A tryptophan on one helix of a cyanobacterial NYN domain-containing protein is the most distinctive residue of this site, offering a broad ring among mostly charged and polar neighbours. The binder is a helical miniprotein of 93 residues. All structures and effects on binding described here come from calculation rather than experiment.

Target sequence: MFPKVSVAIYLDWQNVRLNQNQANKLFNLASREGILGIKKAYAYWRKEDLSRQGCLYKNGFDCLDIPLLEKNSADHKLMADIRWQIVNDPSLKTVILVSGDGDFVQLVSEMKLRGIKVIVVAQSNVSQKLRKLADEFYPVHDLCKQVT

Starting binder sequence: DEDELEDFTEDEFEALFEKAYELSKKSNASAEEAAKSELGSKYIDLILSFLPFFNSSNFEEYIDEYLSEAKSKKMKVFLRAFKRLKRRLKREQ

Modelled complex:
Amino acid sequence: MFPKVSVAIYLDWQNVRLNQNQANKLFNLASREGILGIKKAYAYWRKEDLSRQGCLYKNGFDCLDIPLLEKNSADHKLMADIRWQIVNDPSLKTVILVSGDGDFVQLVSEMKLRGIKVIVVAQSNVSQKLRKLADEFYPVHDLCKQVT
Amino acid sequence: DEDELEDFTEDEFEALFEKAYELSKKSNASAEEAAKSELGSKYIDLILSFLPFFNSSNFEEYIDEYLSEAKSKKMKVFLRAFKRLKRRLKREQ
């Protein structure tokens, strides 16, 4: 029996903001990896431009409003959600992390140890440790062109 | 039901969380390493990920979200233990 290959997108919006075209290309990338079941975007959305949130909403993102201004609260919630999903759903096979923040290096290592393919999408200022650790890396401005 | 069946009871998970919480209050990398060493559970990384939210006013809302997503009885027992610890510690303050 062929099991479903589960793909998840976790978007650190405050590190990497997408326009509509970039969001569409991100979904195309995810669709090539398998069945996209999770699309979560993390920000203090109450302070964000409503047109940007609308863009993500049209593409079916779950926009998680992180209302507390504790340092790195959005990053902590994103990491907890991934660690939860790893344990909760053994069918998770590919994670697309949209962030260049080096604080994710240990989490990416944990995912890879569990056999999860990790794709990183980020800007040019991406942590070099994070870029090197990812199975695939795509610059956000050119999601059709994989860069090692 | 036939995944890894290490059956921590709700009481045992609660004790595990409480020990991790007490160790984390030392606020340094040594405390996190000590918690991982002493606890040795495959759940320790997940437990440590919940600790930053434990004192948050939103903690029970986050746990309820995870409960709605839980795919096994074991995961529900795990999450209930954390909620039960939060409620117990509030009463003891």

The binder's third, fourth and fifth helices gather around that tryptophan, the target's W84. Each variant introduces one or more substitutions into the running best, initially the starting binder.

## Variant 1: F13L

F13, in the binder's first helix, has no steady contact with the target. For the complex, F13L is predicted to be a strongly affinity-reducing change. No reliable binding pose emerges. Contacts cannot explain this, though the ring may support the binder's own fold.

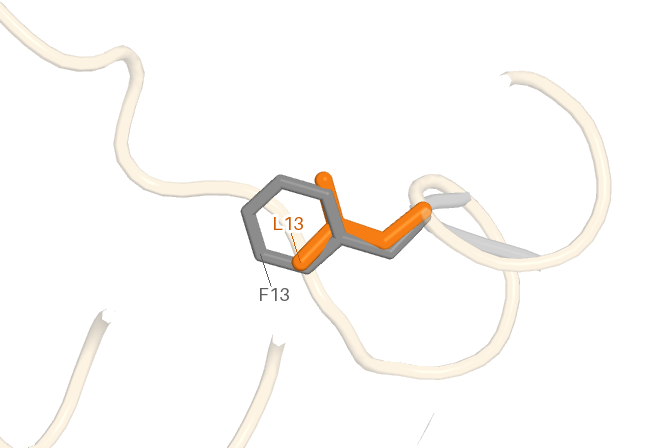
F13L overlaid on the earlier pose, with the old side chain gray, the new one orange, and no target residue (blue in other views) near enough to draw. Only one of the repeated predictions is pictured each time, with dashes for its possible hydrogen bonds; only those that persist from model to model count as bonds in the text.

## Variant 2: D45E, Y62R, A70F, L79I

Binder D45 lies near the target's like-charged E110, binder Y62 rests against target K77, and binder A70 and L79 touch target W84. When it comes to these four substitutions, predicted binding gets much worse. The pose is uncertain and no single cause can be isolated, but arginine could repel K77 and phenylalanine could crowd W84.

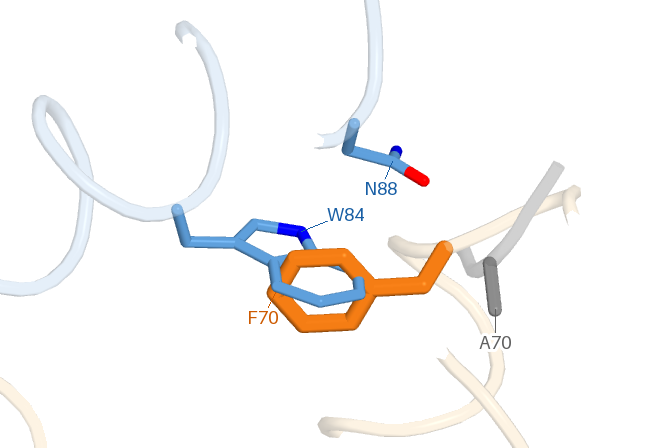
A70F overlaid on the earlier pose, beside target W84 and N88.

## Variant 3: N58Y, E65D, A70K, K71D

Binder N58 grazes target P67, E65 forms salt bridges with target K40 and K77, and A70 touches target W84. Binder K71 engages target N88 and pairs with D89. For this combination, predicted binding is far lower. No dependable pose is found. Placing an aspartate opposite D89 is one plausible cause among several.

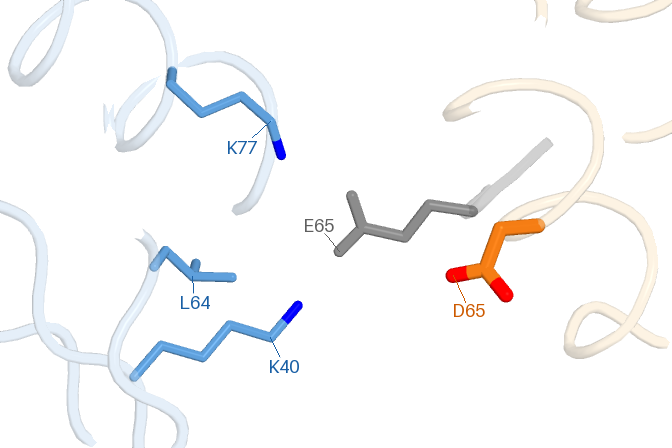
E65D overlaid on the earlier pose, with target K40, L64 and K77.

## Variant 4: F53T

F53, in the binder's third helix, lies against target H76, K77 and A80. In the calculation, F53T performs worse than the running best. Its placement is unresolved; threonine may be too small and polar to cover this patch.

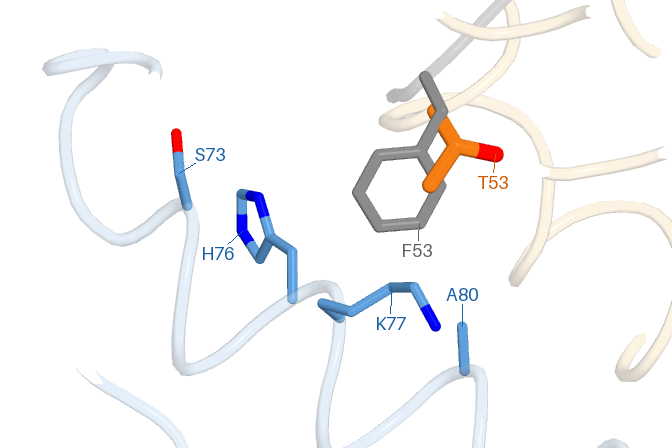
F53T overlaid on the earlier pose, with target S73, H76, K77 and A80.

## Variant 5: L46F

Binder L46, also in the third helix, nestles against target R83 and W84. Predicted affinity after L46F stands below that of the running best. The model settles on no clear pose, perhaps because a rigid ring fits poorly in the space that leucine fills.

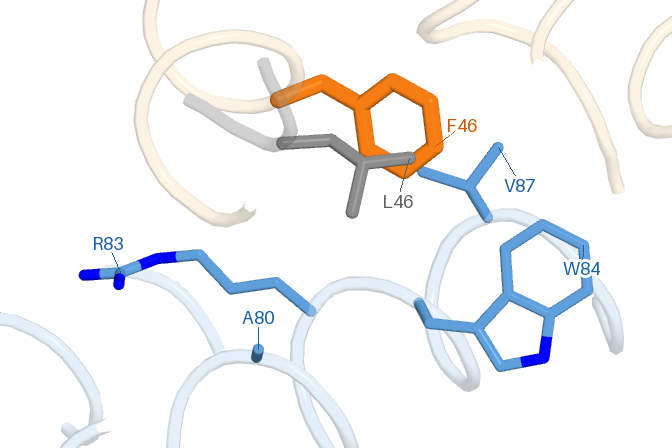
L46F overlaid on the earlier pose, with target A80, R83, W84 and V87.

## Variant 6: E6Q, D45F, L89I

Binder E6 and L89 make no lasting target contact, while D45 faces the target's acidic E110. The combination is predicted to be a strongly affinity-enhancing change, and it becomes the running best.

F45 now lies against E110, and binder F50 and E69 gain packing with target W84. Q6 and I89 remain out of contact. Relief of charge repulsion or closer packing could contribute, but this variant cannot apportion credit among the three substitutions.

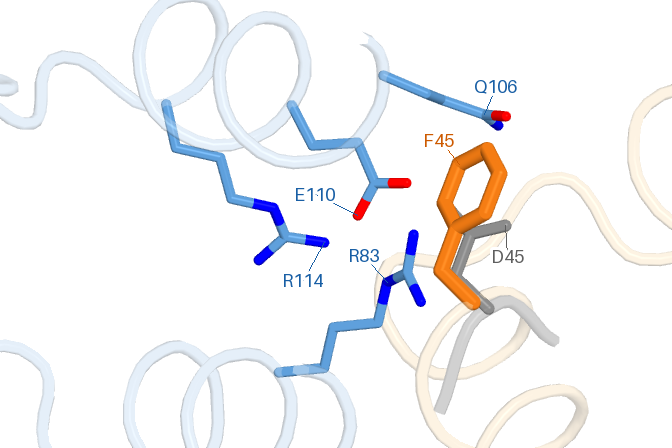
D45F with target R83, Q106, E110 and R114.

## Variant 7: S49M

Binder S49, in the third helix, touches target A80 and hydrogen-bonds to R83. With S49M, modelled binding gets much worse. Methionine reaches A80, R83 and W84 but gives up the hydrogen bond. Binder F45 gains contacts, while Y43, L46 and F50 each lose one. The longer side chain probably disturbs a close fit between the helices.

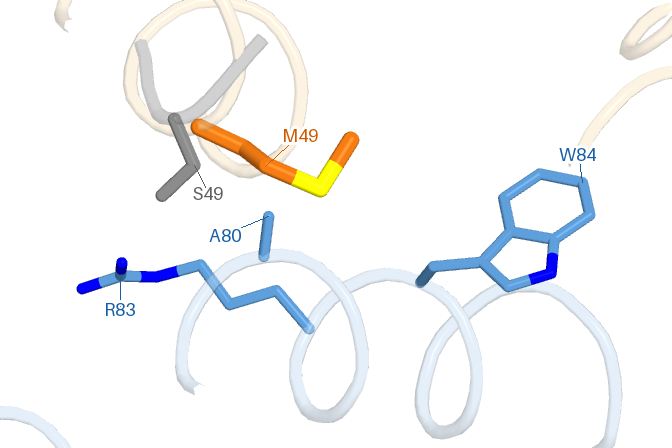
S49M with target A80, R83 and W84.

## Variant 8: F50Y, F53M, N55L, K71M

Binder F50 contacts target A80 and W84, F53 contacts target K77 and A80, and N55 brushes target E70. Binder K71 holds target N88 and D89. For these substitutions, computed binding is far lower. No trustworthy pose results. Methionine cannot keep the salt bridge to D89, although the other three changes may matter as much.

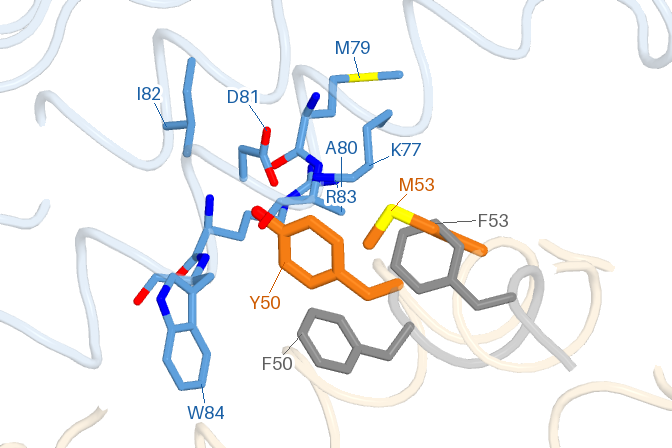
F53M and F50Y overlaid on the earlier pose, with target K77, A80, R83, W84 and their neighbours.

## Variant 9: E69V

E69, in the binder's fourth helix, pairs with target K40, packs against and hydrogen-bonds to W84, and bonds through its backbone to N88. Against the target, E69V is predicted to perform far worse than the running best. Valine keeps the packing and backbone bond but loses both polar side-chain interactions, and other contacts shift. The position seems to need a longer side chain that accepts a hydrogen bond.

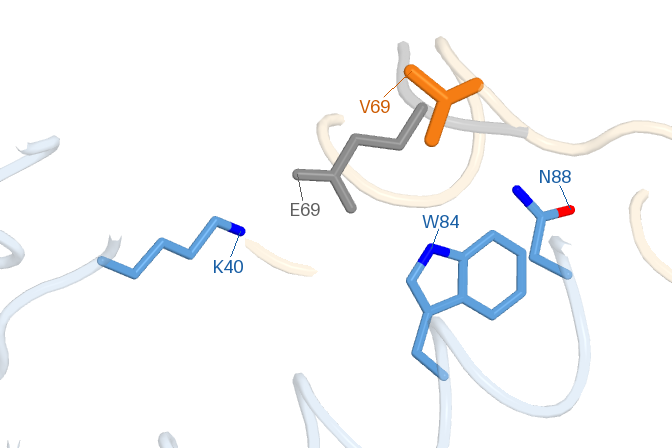
E69V with target K40, W84 and N88.

## Variant 10: P52E

P52, in the binder's third helix, has no persistent target partner. Predicted affinity after P52E stands above that of the running best, so the substitution is carried forward.

E52 reaches target H76, and binder S41 gains a hydrogen bond to target R114, although F50 and F53 lose some packing. Proline lacks the amide hydrogen that helices use, so replacing it may steady the helix as well as add a contact.

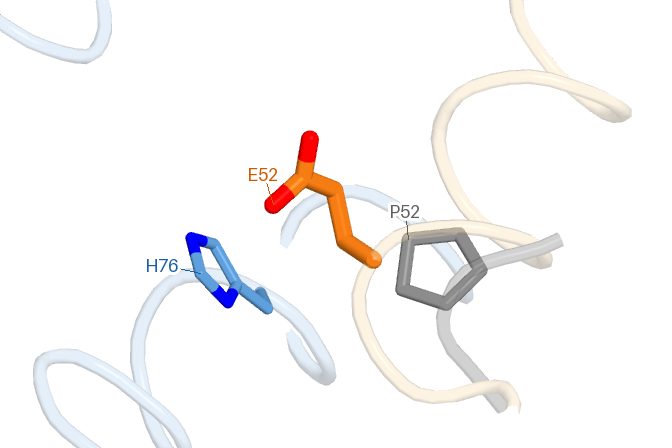
P52E with target H76.

## Variant 11: M75L

M75, in the binder's fifth helix, rests on target W84. M75L is computed to be an affinity-neutral change and is not kept. Leucine touches W84, V87 and N88, so either nonpolar side chain appears adequate, and broader contact brings no evident benefit.

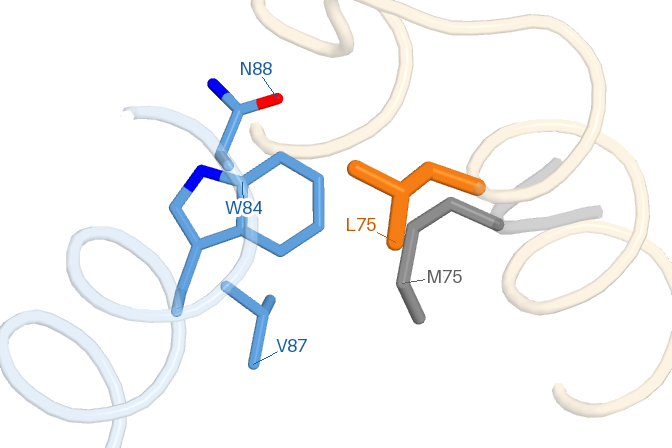
M75L with target W84, V87 and N88.

## Variant 12: K42L

Binder K42, in the third helix, lies along target I86, V87 and R114. When it comes to K42L, predicted binding gets worse. Leucine retains all three partners, but the hydrogen bond from binder S41 to R114 disappears, which may account for the decline.

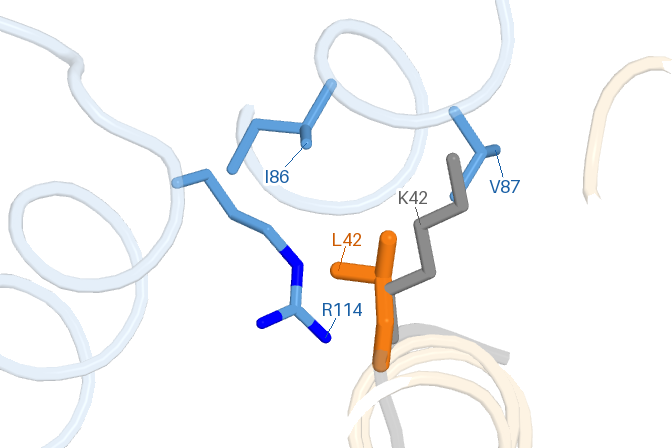
K42L with target I86, V87 and R114.

## Variant 13: F53I, E65D, E69Q, M75L

In the running best, binder F53 touches target A80 and E65 only skims target K77. Binder E69 bonds to target W84 and N88, and M75 sits against W84. For this set, predicted binding is higher, and all four substitutions are carried forward.

I53 covers target H76 and K77, while D65 has no steady partner. Q69 preserves the glutamate's hydrogen bonds without its charge, and L75 again spans W84, V87 and N88. Binder F50 regains target A80, and binder S56 and S57 form hydrogen bonds to target E70. Since M75L alone is neutral, the gain probably involves the other substitutions, whose shares are unknown.

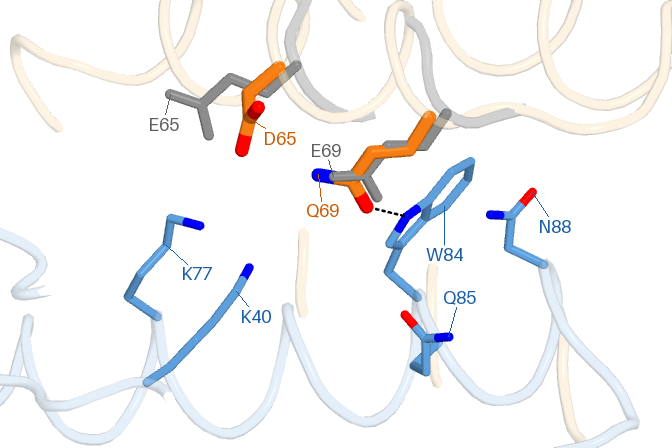
E69Q and E65D with target K40, K77, W84, Q85 and N88.

## Variant 14: F45D

Binder F45 lies against target R83 and E110, and this substitution restores the starting residue. F45D is predicted to perform on par with the running best, which keeps F45. Aspartate again approaches E110, but a salt bridge to target R114 may offset the repulsion. The ring is dispensable in this background, which cautions against crediting it alone for the gain in variant 6.

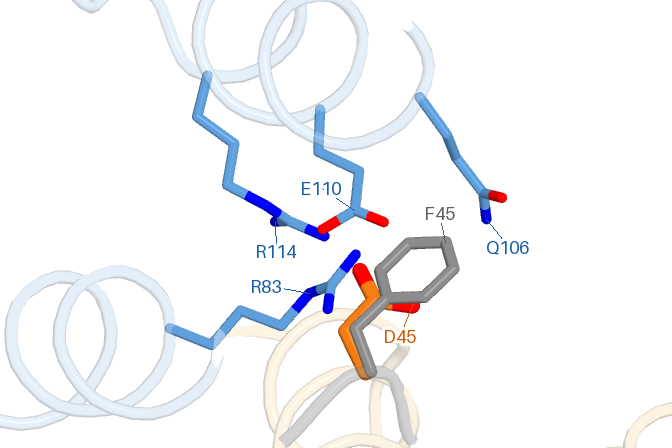
F45D with target R83, Q106, E110 and R114.

## Variant 15: L79Y

L79, in the binder's fifth helix, touches target W84. Modelled affinity after L79Y stands far below that of the running best. Tyrosine hydrogen-bonds to target W84 and N88, but binder Q69 loses its bonds to those same residues and A70 loses contact with W84. The larger residue apparently displaces a better arrangement.

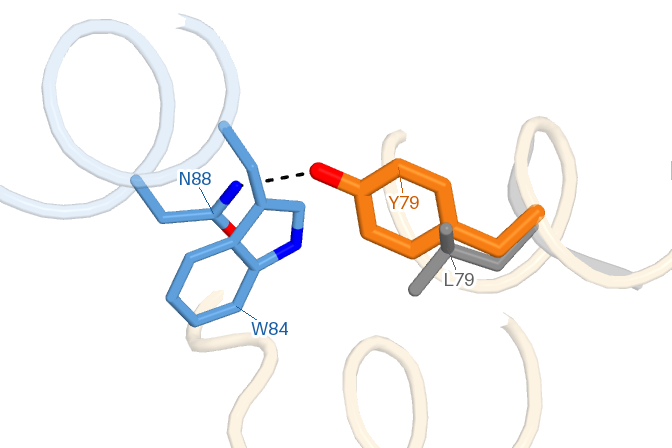
L79Y with target W84 and N88.

## Variant 16: S49N, F50W, Y62F, A70Q

Binder S49 and F50 meet target A80, with S49 also bonding to R83. Binder Y62 touches target K77, and A70 touches target W84. Together these substitutions are predicted to reduce affinity sharply. The complex has no well-defined pose. Three of the four enlarge a side chain, so crowding is plausible.

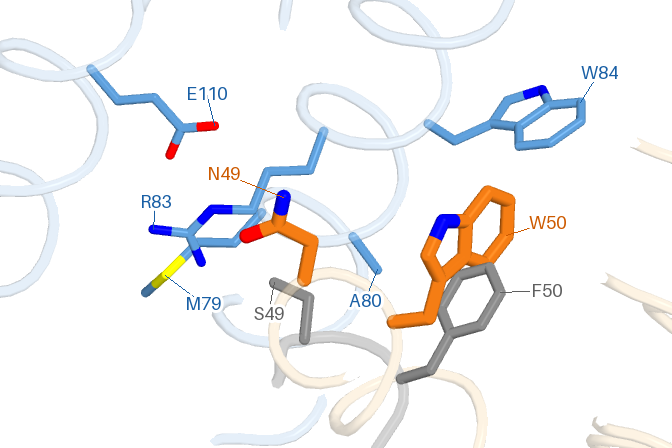
S49N and F50W overlaid on the earlier pose, with target M79, A80, R83, W84 and E110.

## Variant 17: F45N

The ring of binder F45 contacts target R83 and E110. With F45N, predicted binding stays about where it was, and the running best is unchanged. Asparagine touches E110 and hydrogen-bonds to it, suggesting that polar contact can stand in for aromatic packing here.

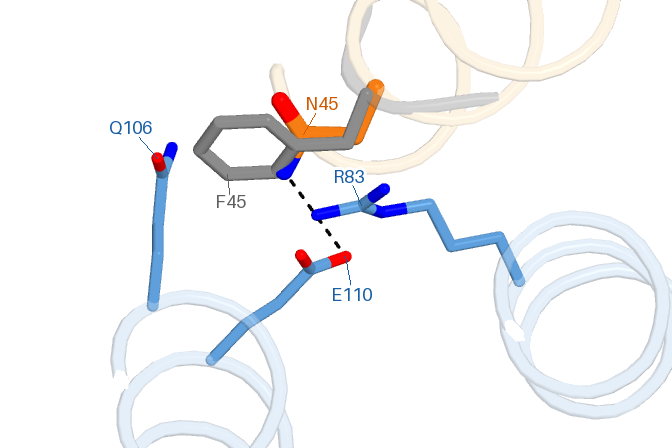
F45N with target R83, Q106 and E110.

## Variant 18: S41E, Y66Q, A70F

Binder S41 hydrogen-bonds to target R114, and Y66 to target K77 and D81. Both Y66 and binder A70 lie against target W84. For this combination, computed binding is far lower. The binder adopts a different pose, with E41 out of steady contact, Q66 on target E110 and F70 on R114. Changing two neighbours of W84 together may dismantle its pocket.

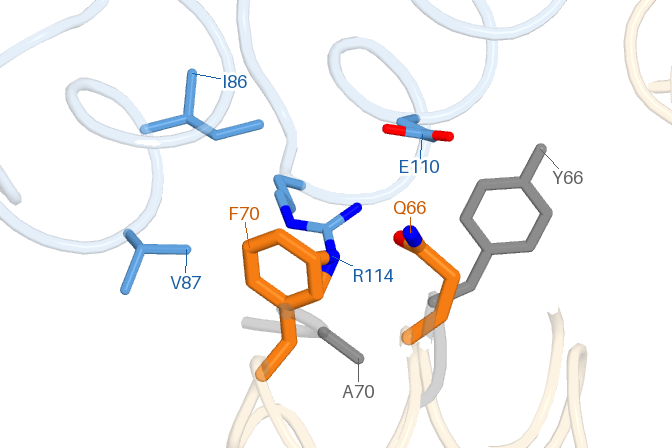
Y66Q and A70F with target I86, V87, E110 and R114, the old binder overlaid on the new pose.

## The resulting design

Variant 13 is the best overall, with a confidently modelled interface and predicted binding far above that of the starting binder. It carries E6Q, D45F, P52E, F53I, E65D, E69Q, M75L and L89I.

Final binder sequence: DEDELQDFTEDEFEALFEKAYELSKKSNASAEEAAKSELGSKYIFLILSFLEIFNSSNFEEYIDDYLSQAKSKKLKVFLRAFKRLKRRIKREQ

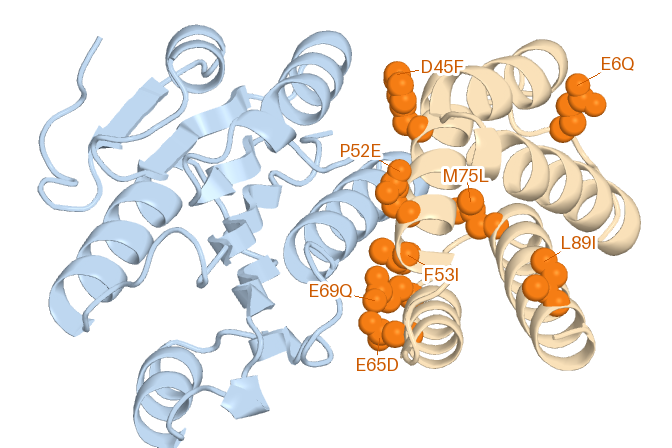
The final complex, with the target pale blue, the binder pale orange and side chains that differ from the start as orange spheres.

## What this target asks of a binder

The predictions favor a fitted enclosure of target W84 by binder L46, Y66, Q69, A70, L75 and L79. Leucine suits 46 and 79, and leucine or methionine suits 75. Position 69 is best served by glutamine or glutamate, able to hydrogen-bond to W84 while the backbone engages target N88. Tyrosine at 66 and alanine at 70 are worth retaining, though both are changed only in combinations.

Around this centre, the models favor a small serine at binder 49 beside target A80 and R83, a substantial nonpolar residue at 53, and glutamate over proline at 52. At the edges, the best design keeps binder K42 on target V87, K71 paired with target D89, and serines bonding to target R114 and E70. Binder position 45 is permissive, accepting phenylalanine, aspartate or asparagine.

The predictions argue against added bulk at binder 46, 49 or 79, valine at 69, threonine at 53, leucine at 42, and replacing F13 with leucine despite its lack of target contact. New contacts are poor compensation when they displace the existing hydrogen bonds to target R83, W84 and N88.